# Point mutations in a minibinder designed against a DUF86 domain-containing protein

The starting design is a 78-residue helical minibinder that lies against a largely helical surface of its target, a DUF86 domain-containing protein from Cellulomonadaceae. All structures and binding outcomes here are computed predictions, not measurements.

Target sequence: MQRDRLFVTGMVDACVRIVHLTDGRDVTELERTPTEREALLWNFTVPGEAANQVSDDLRAAHPDVPWRHATSLRNRIVHGYWAIELDVLVSTARQVVPDMLERLRRAFAALDR

Starting binder sequence: SEEAEEYLRLIERSGMEDADKYDFLAPFLLVYIWRDDPEALRELREILARGGSDEERYEALREFARAVIARRRRRARQ

Folding the sequences together gives this model.
């Protein structure tokens, strides 16, 4: 498997898990379930780590994916997660991640061709 | 849309530092305006390239977000 395929697959899987973790769970429920809350935080860091490692050619081919900003967001979570509010993460999961997932799936399909 | 305004308000009202607010808002705007508004995308990329303090960078991005969301609402009502 190409390295780009591996990293894009990891990003897709993380986005799917983020959507799943926030489907039907509100902030109050996640506050009471620390395992799920920590899984959510972890899965937000995976796309940023993978985005840092994909090739320049892949980034140039799919400029609709915010590669550099995924890396920046991961760095903020890793270095300041105490300051990250759960309602911001849940809202980001709902307002950003589904669109990003669609874009990542198109990038994966292009690699498969 | 209504969800975009709600997201912006949530970021604005959060207790996060300005650098953190910037890092959540930037990818949202890139996703929100891609494909549908190439002039807005060019403006966004110029703002993202600016230096300055965390406060100055977040302020510029927030003001841009408000203008883009308001502009899209006017277009949708026409």
């Amino acid at each position: 498997m190409q390295r780009d395929r591996l990293f894009v697959t990891g990003m897709v899987d993380a986005c799917v898990r983020i959507v799943h973790l926030t489907d039907g769970r509100d902030v109050t429920e996640l506050e009471r379930t620390p395992t799920e809350r920590e899984a959510l935080l972890w899965n937000f860091t995976v796309p940023g780590e993978a985005a840092n490692q994909v090739s320049d050619d892949l980034r140039a081919a799919h400029p609709d994916v915010p590669w550099r900003h995924a890396t920046s967001l991961r760095n903020r979570i890793v270095h300041g997660y105490w300051a990250i509010e759960l309602d911001v993460l849940v809202s980001t999961a709902r307002q950003v991640v589904p669109d990003m997932l669609e874009r990542l799936r198109r990038a994966f399909a292009a690699l498969d061709r | 849309s209504e969800e975009a305004e709600e997201y912006l308000r949530l970021i604005e009202r959060s207790g996060m530092e300005d650098a953190d607010k910037y890092d959540f808002l930037a990818p949202f705007l890139l996703v929100y305006i891609w494909r549908d508004d190439p002039e807005a995308l060019r403006e966004l990329r110029e703002i993202l390239a600016r230096g300055g303090s965390d406060e100055e960078r977040y302020e510029a991005l927030r003001e841009f977000a408000r203008a883009v969301i308001a502009r899209r609402r006017r277009r949708a009502r026409q």

The binder's second helix supplies most of the interface. Its Phe24 sits in a mostly hydrophobic target patch, flanked by Asp20 and Asp23, which pair with target Arg76, and by Trp34, which rests on target Pro63, Asp64 and Arg103. The first helix and the following loop add further contacts. Each candidate is compared with the baseline, the best design up to that point.

1. Ala26→Asp changes a second-helix residue that rests against target His69. The candidate is predicted to bind worse and is dropped. It cannot be placed reliably on the target; a larger, charged group may fit poorly at this close contact.

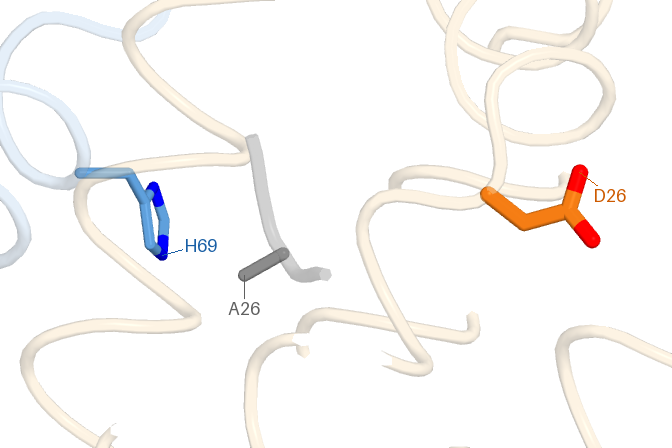
Ala26→Asp overlaid on the baseline pose, with the old side chain in gray, the new one in orange and target His69 in blue. Here and below, any dashes link polar atoms that lie close in one sampled model; the description keeps to bonds found in a majority of the models.

2. Arg45→Lys alters a third-helix residue that only grazes target Pro63. Predicted binding is essentially unchanged, and arginine stays. Lysine makes no lasting target contact, which suggests a peripheral position.

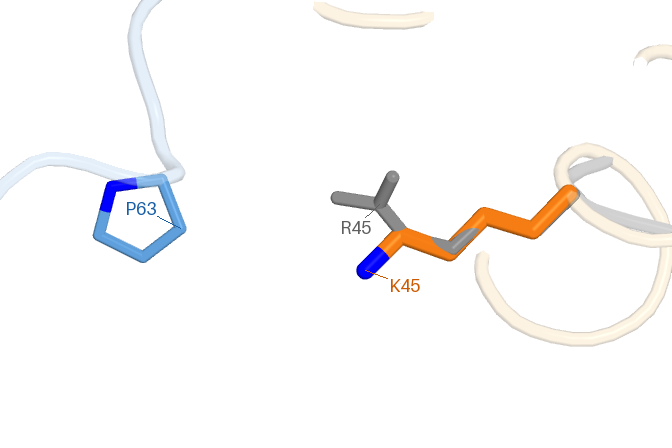
Arg45→Lys, shown with target Pro63.

3. Phe28→Leu removes a second-helix ring lying against target Gln95 and Val96. The modelled interaction gets weaker, so the baseline stands. The candidate's placement is uncertain, but leucine may be too short to fill the ring's space.

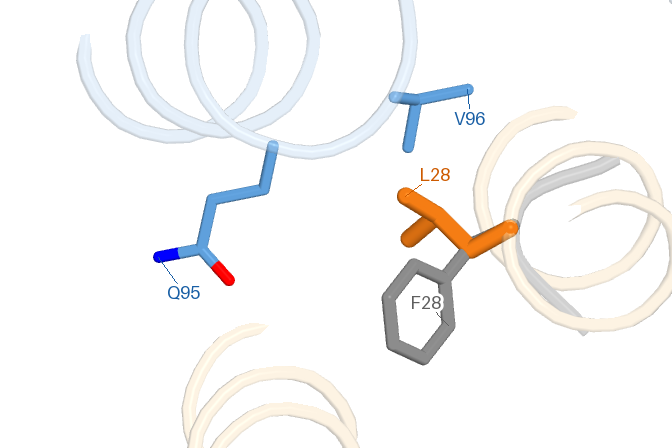
Phe28→Leu, shown with target Gln95 and Val96.

4. Val31→Leu enlarges a second-helix residue that touches target Asp99 and makes a backbone hydrogen bond to target Arg103. This candidate comes out ahead in the prediction and becomes the baseline. Leucine keeps those contacts and adds packing against target Pro66, Met100 and Arg103, while binder Tyr7 gains target Val96. The longer side chain probably fills space that valine leaves open.

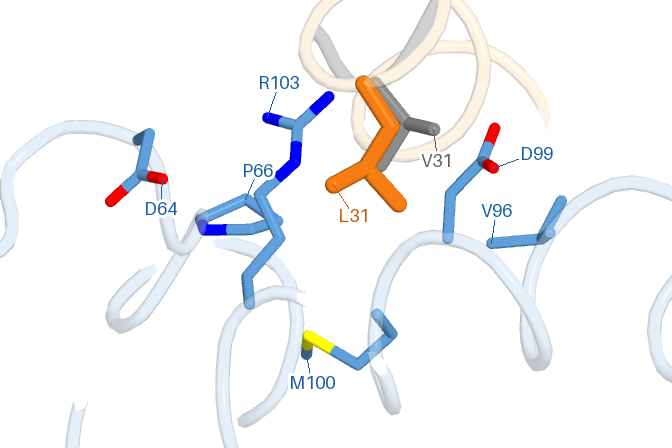
Val31→Leu among target residues including Pro66, Asp99, Met100 and Arg103.

5. Leu30→Met replaces a second-helix residue nestled against target Pro66 and His69. The prediction is about level, and leucine is retained. Methionine keeps only Pro66, while binder Leu48 picks up His69, so the loss and gain may cancel.

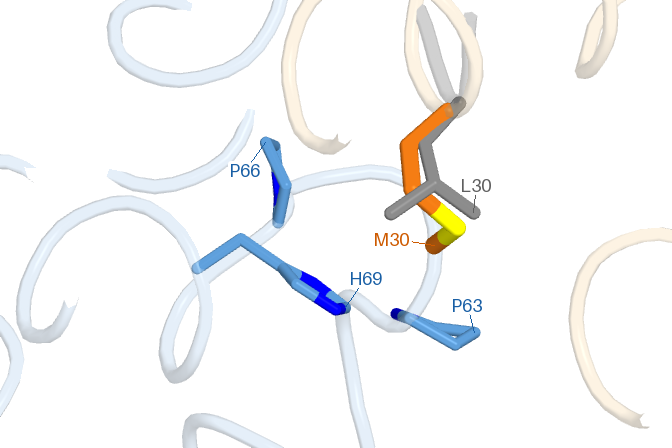
Leu30→Met, shown with target Pro63, Pro66 and His69.

6. Ala26→Gly deletes the methyl group that meets target His69. The mutation is predicted to diminish binding and is not kept. Glycine scarcely reaches the histidine, and its flexibility may also destabilize the helix.

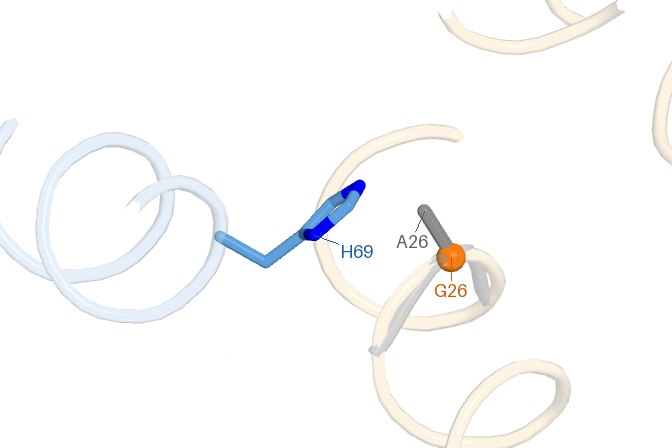
Ala26→Gly, shown with target His69.

7. Leu48→Arg puts a positive charge on the third helix, where leucine lightly brushes target His69. The candidate falls far behind in the prediction and is discarded. No dependable bound arrangement emerges, although repulsion from nearby target Arg68 is a plausible cause.

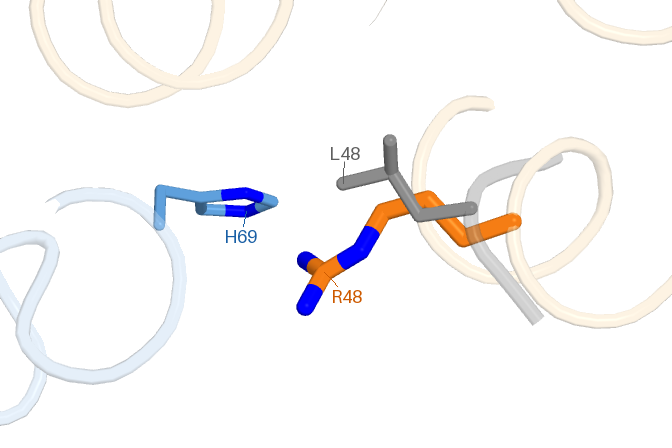
Leu48→Arg, shown with target His69.

8. Asp23→Glu lengthens a second-helix acid that touches target Ser72 and forms a salt bridge with target Arg76. The modelled interaction gets stronger, and the mutation is carried forward. Glutamate lies along target Ser72, Leu73 and Arg76, though without the salt bridge. Broader packing apparently outweighs the lost ion pair.

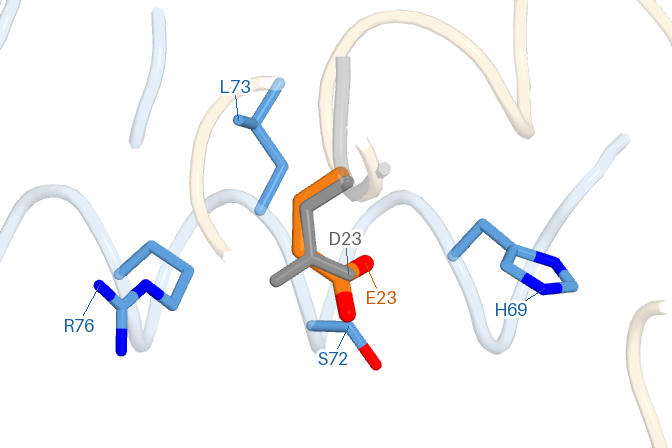
Asp23→Glu, shown with target His69, Ser72, Leu73 and Arg76.

9. Tyr7→Arg replaces a first-helix residue that covers target Ser91, Thr92, Gln95 and Val96 and hydrogen bonds to Thr92. The candidate is predicted to bind far worse, and tyrosine stays. Its position on the target is unresolved. A flexible, charged chain is probably a poor substitute for a flat ring on this uncharged patch, and neighboring target Arg94 may repel it.

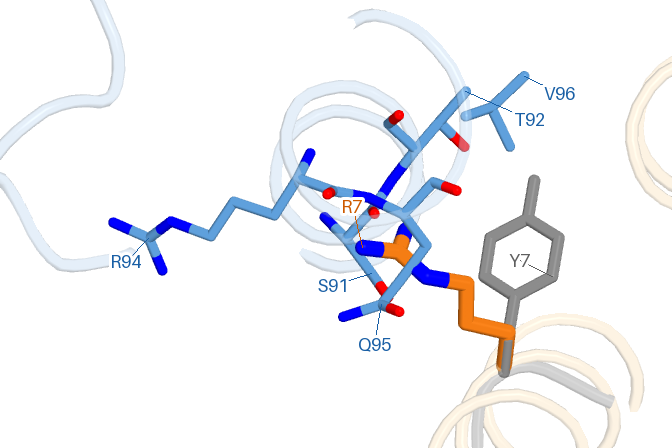
Tyr7→Arg overlaid on the baseline pose, with target Ser91, Thr92, Arg94, Gln95 and Val96.

10. Arg35→Asp reverses the charge of a second-helix residue with no persistent target contact in the baseline. The change is predicted to boost binding and is adopted. Aspartate forms a salt bridge with target Arg103, and binder Met16 gains contact with target Ile84. An acid likely suits this edge of the site, which also carries target Arg106.

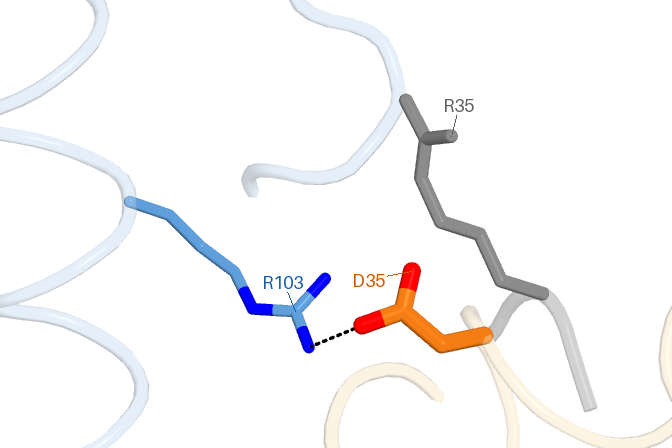
Arg35→Asp, shown with target Arg103.

11. Glu23→Asp shortens the side chain lying along target Ser72, Leu73 and Arg76, restoring the starting residue. It comes out behind in the prediction, so glutamate remains. Aspartate touches Ser72 and Leu73 and regains the Arg76 salt bridge. However, binder Glu17 loses its own bridge to Arg76, and binder Met16 loses target Ile84 and Glu85, suggesting that the cost falls on the neighboring loop.

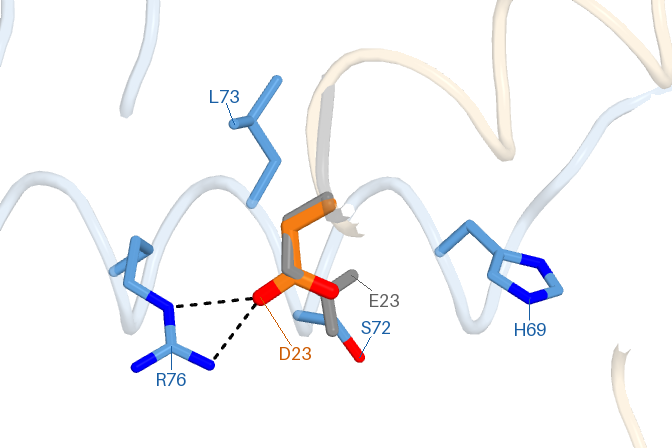
Glu23→Asp, shown with target His69, Ser72, Leu73 and Arg76.

12. Leu48→Glu introduces an acid where leucine now rests on target His69. This candidate is predicted to bind better and becomes the baseline. Glutamate hydrogen bonds to His69, while binder Leu30 loses its contact with that residue. Together with the arginine result, this suggests a preference for a negatively charged hydrogen bond acceptor.

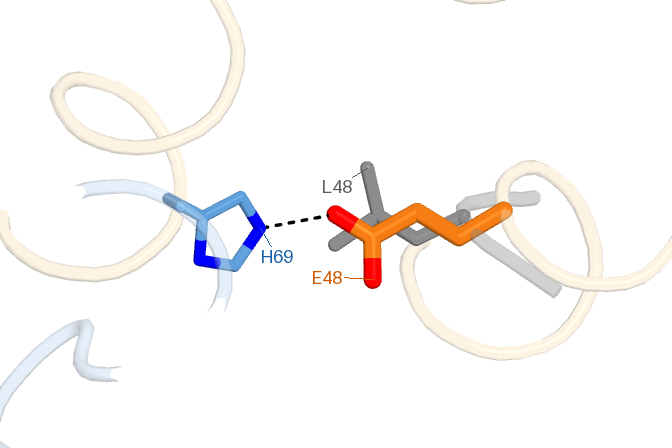
Leu48→Glu, shown with target His69.

13. Phe24→Leu shrinks the second-helix residue seated among target Leu73, Ile84, Val88, Leu89 and Thr92. The modelled interaction weakens, and phenylalanine is kept. Leucine reaches only Leu73, and several other binder contacts shift. The patch appears to need the bulk of the ring.

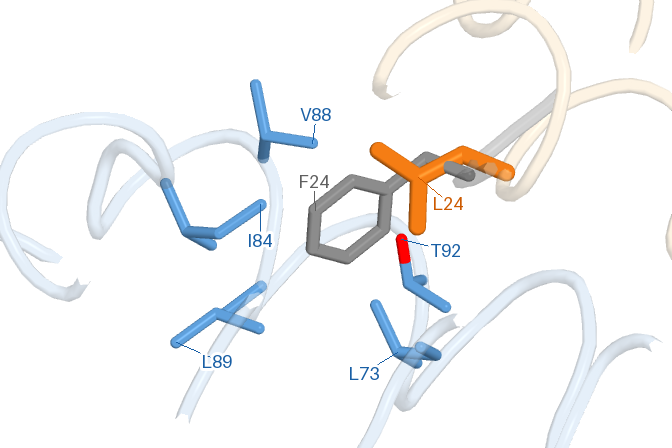
Phe24→Leu, shown with target Leu73, Ile84, Val88, Leu89 and Thr92.

14. Glu23→Gln neutralizes the residue spanning target Ser72, Leu73 and Arg76. Predicted binding diminishes, and the baseline holds. Glutamine retains only Ser72. Because the side chains are similar in size, attraction to Arg76 probably helps position glutamate even without a direct salt bridge.

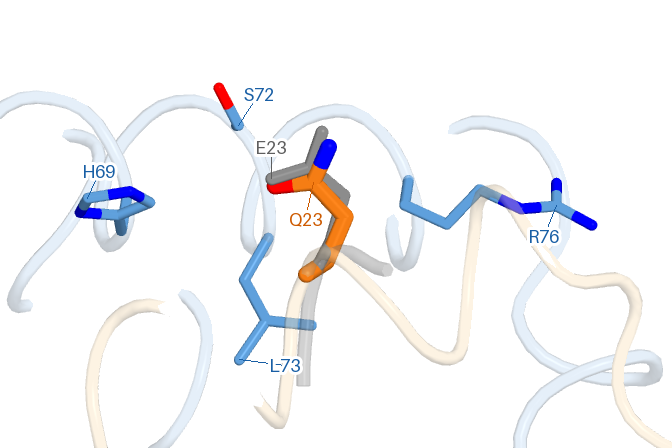
Glu23→Gln, shown with target His69, Ser72, Leu73 and Arg76.

15. Gly15→Asp adds a side chain to a loop residue that makes a backbone hydrogen bond to target Glu85. The prediction hardly moves, and glycine stays. The bond persists, and the new acid sits near the like-charged Glu85, apparently at little net cost.

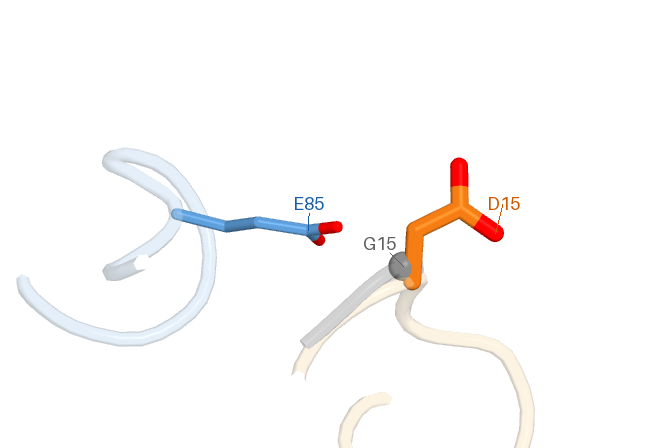
Gly15→Asp, shown with target Glu85.

16. Leu30→Phe places a ring where leucine now contacts only target Pro66. The candidate comes out ahead in the prediction and is adopted. Phenylalanine spreads across target Asp64, Val65, Pro66 and His69, and binder Glu48 gains a salt bridge to target Arg68 and packing against His69. Binder Leu31 recovers its backbone bond to target Arg103 but loses target Met100, while binder Pro27 loses Pro66. The ring likely covers this stretch more fully than leucine or methionine can.

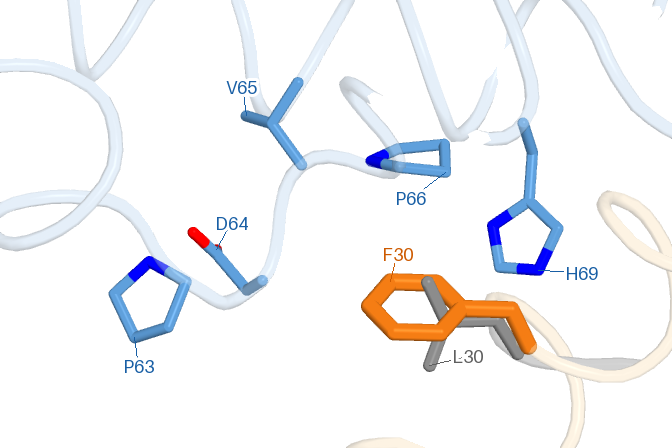
Leu30→Phe, shown with target Pro63, Asp64, Val65, Pro66 and His69.

17. Leu10→Val trims a first-helix residue touching target Asp87 and Val88. The modelled interaction is about as strong as before, and leucine is retained. Valine meets the same residues, so the extra length seems to matter little.

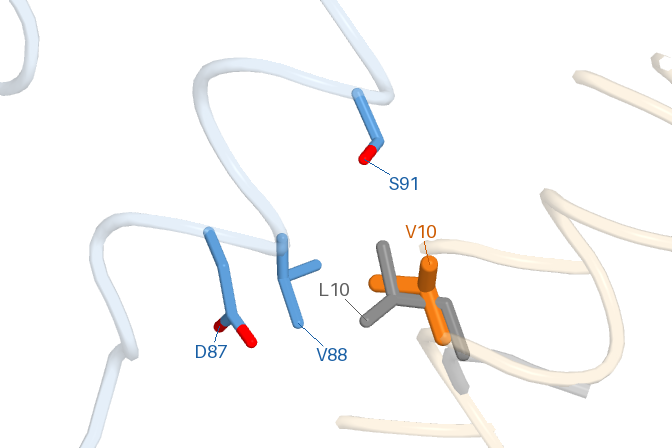
Leu10→Val, shown with target Asp87, Val88 and Ser91.

The best design overall carries Asp23→Glu, Leu30→Phe, Val31→Leu, Arg35→Asp and Leu48→Glu. It is predicted to bind far better than the starting design, and its interface is modelled with confidence.

Final binder sequence: SEEAEEYLRLIERSGMEDADKYEFLAPFLFLYIWDDDPEALRELREIEARGGSDEERYEALREFARAVIARRRRRARQ

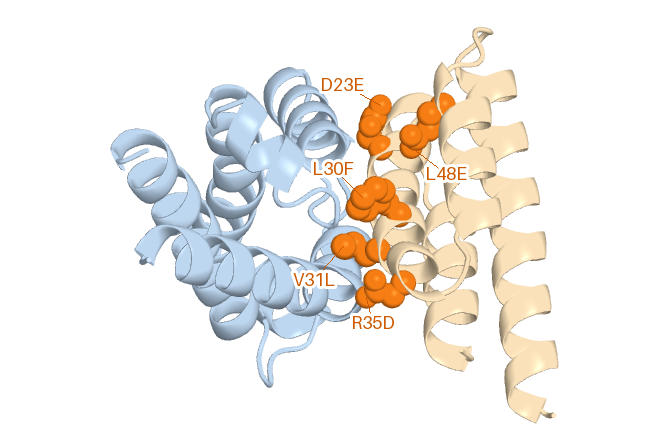
The final complex, with the target in pale blue, the binder in pale orange and the side chains that differ from the start as orange spheres.

The predictions favor a binder anchored by aromatic side chains: Tyr7 near target Thr92, Phe24 in the patch around target Leu73 and Val88, Phe28 on target Val96, and Phe30 around target Pro66. Leucine is preferred to valine at binder position 31. Binder Met16, Asp20, Pro27 and Trp34 also contact the target, but their importance is untested.

Acids are favored near the target's basic residues. Binder position 23 seems to need both the length and the charge of glutamate beside target Arg76, and Glu48 suits target Arg68 and His69. Aspartate is preferred to arginine at position 35, although its salt bridge to target Arg103 is not among the final contacts. Binder positions 10, 15 and 45 tolerate the substitutions tried. The predictions argue against arginine at positions 7 and 48, leucine in place of the rings at 24 and 28, and either glycine or aspartate in place of the small, closely fitted Ala26.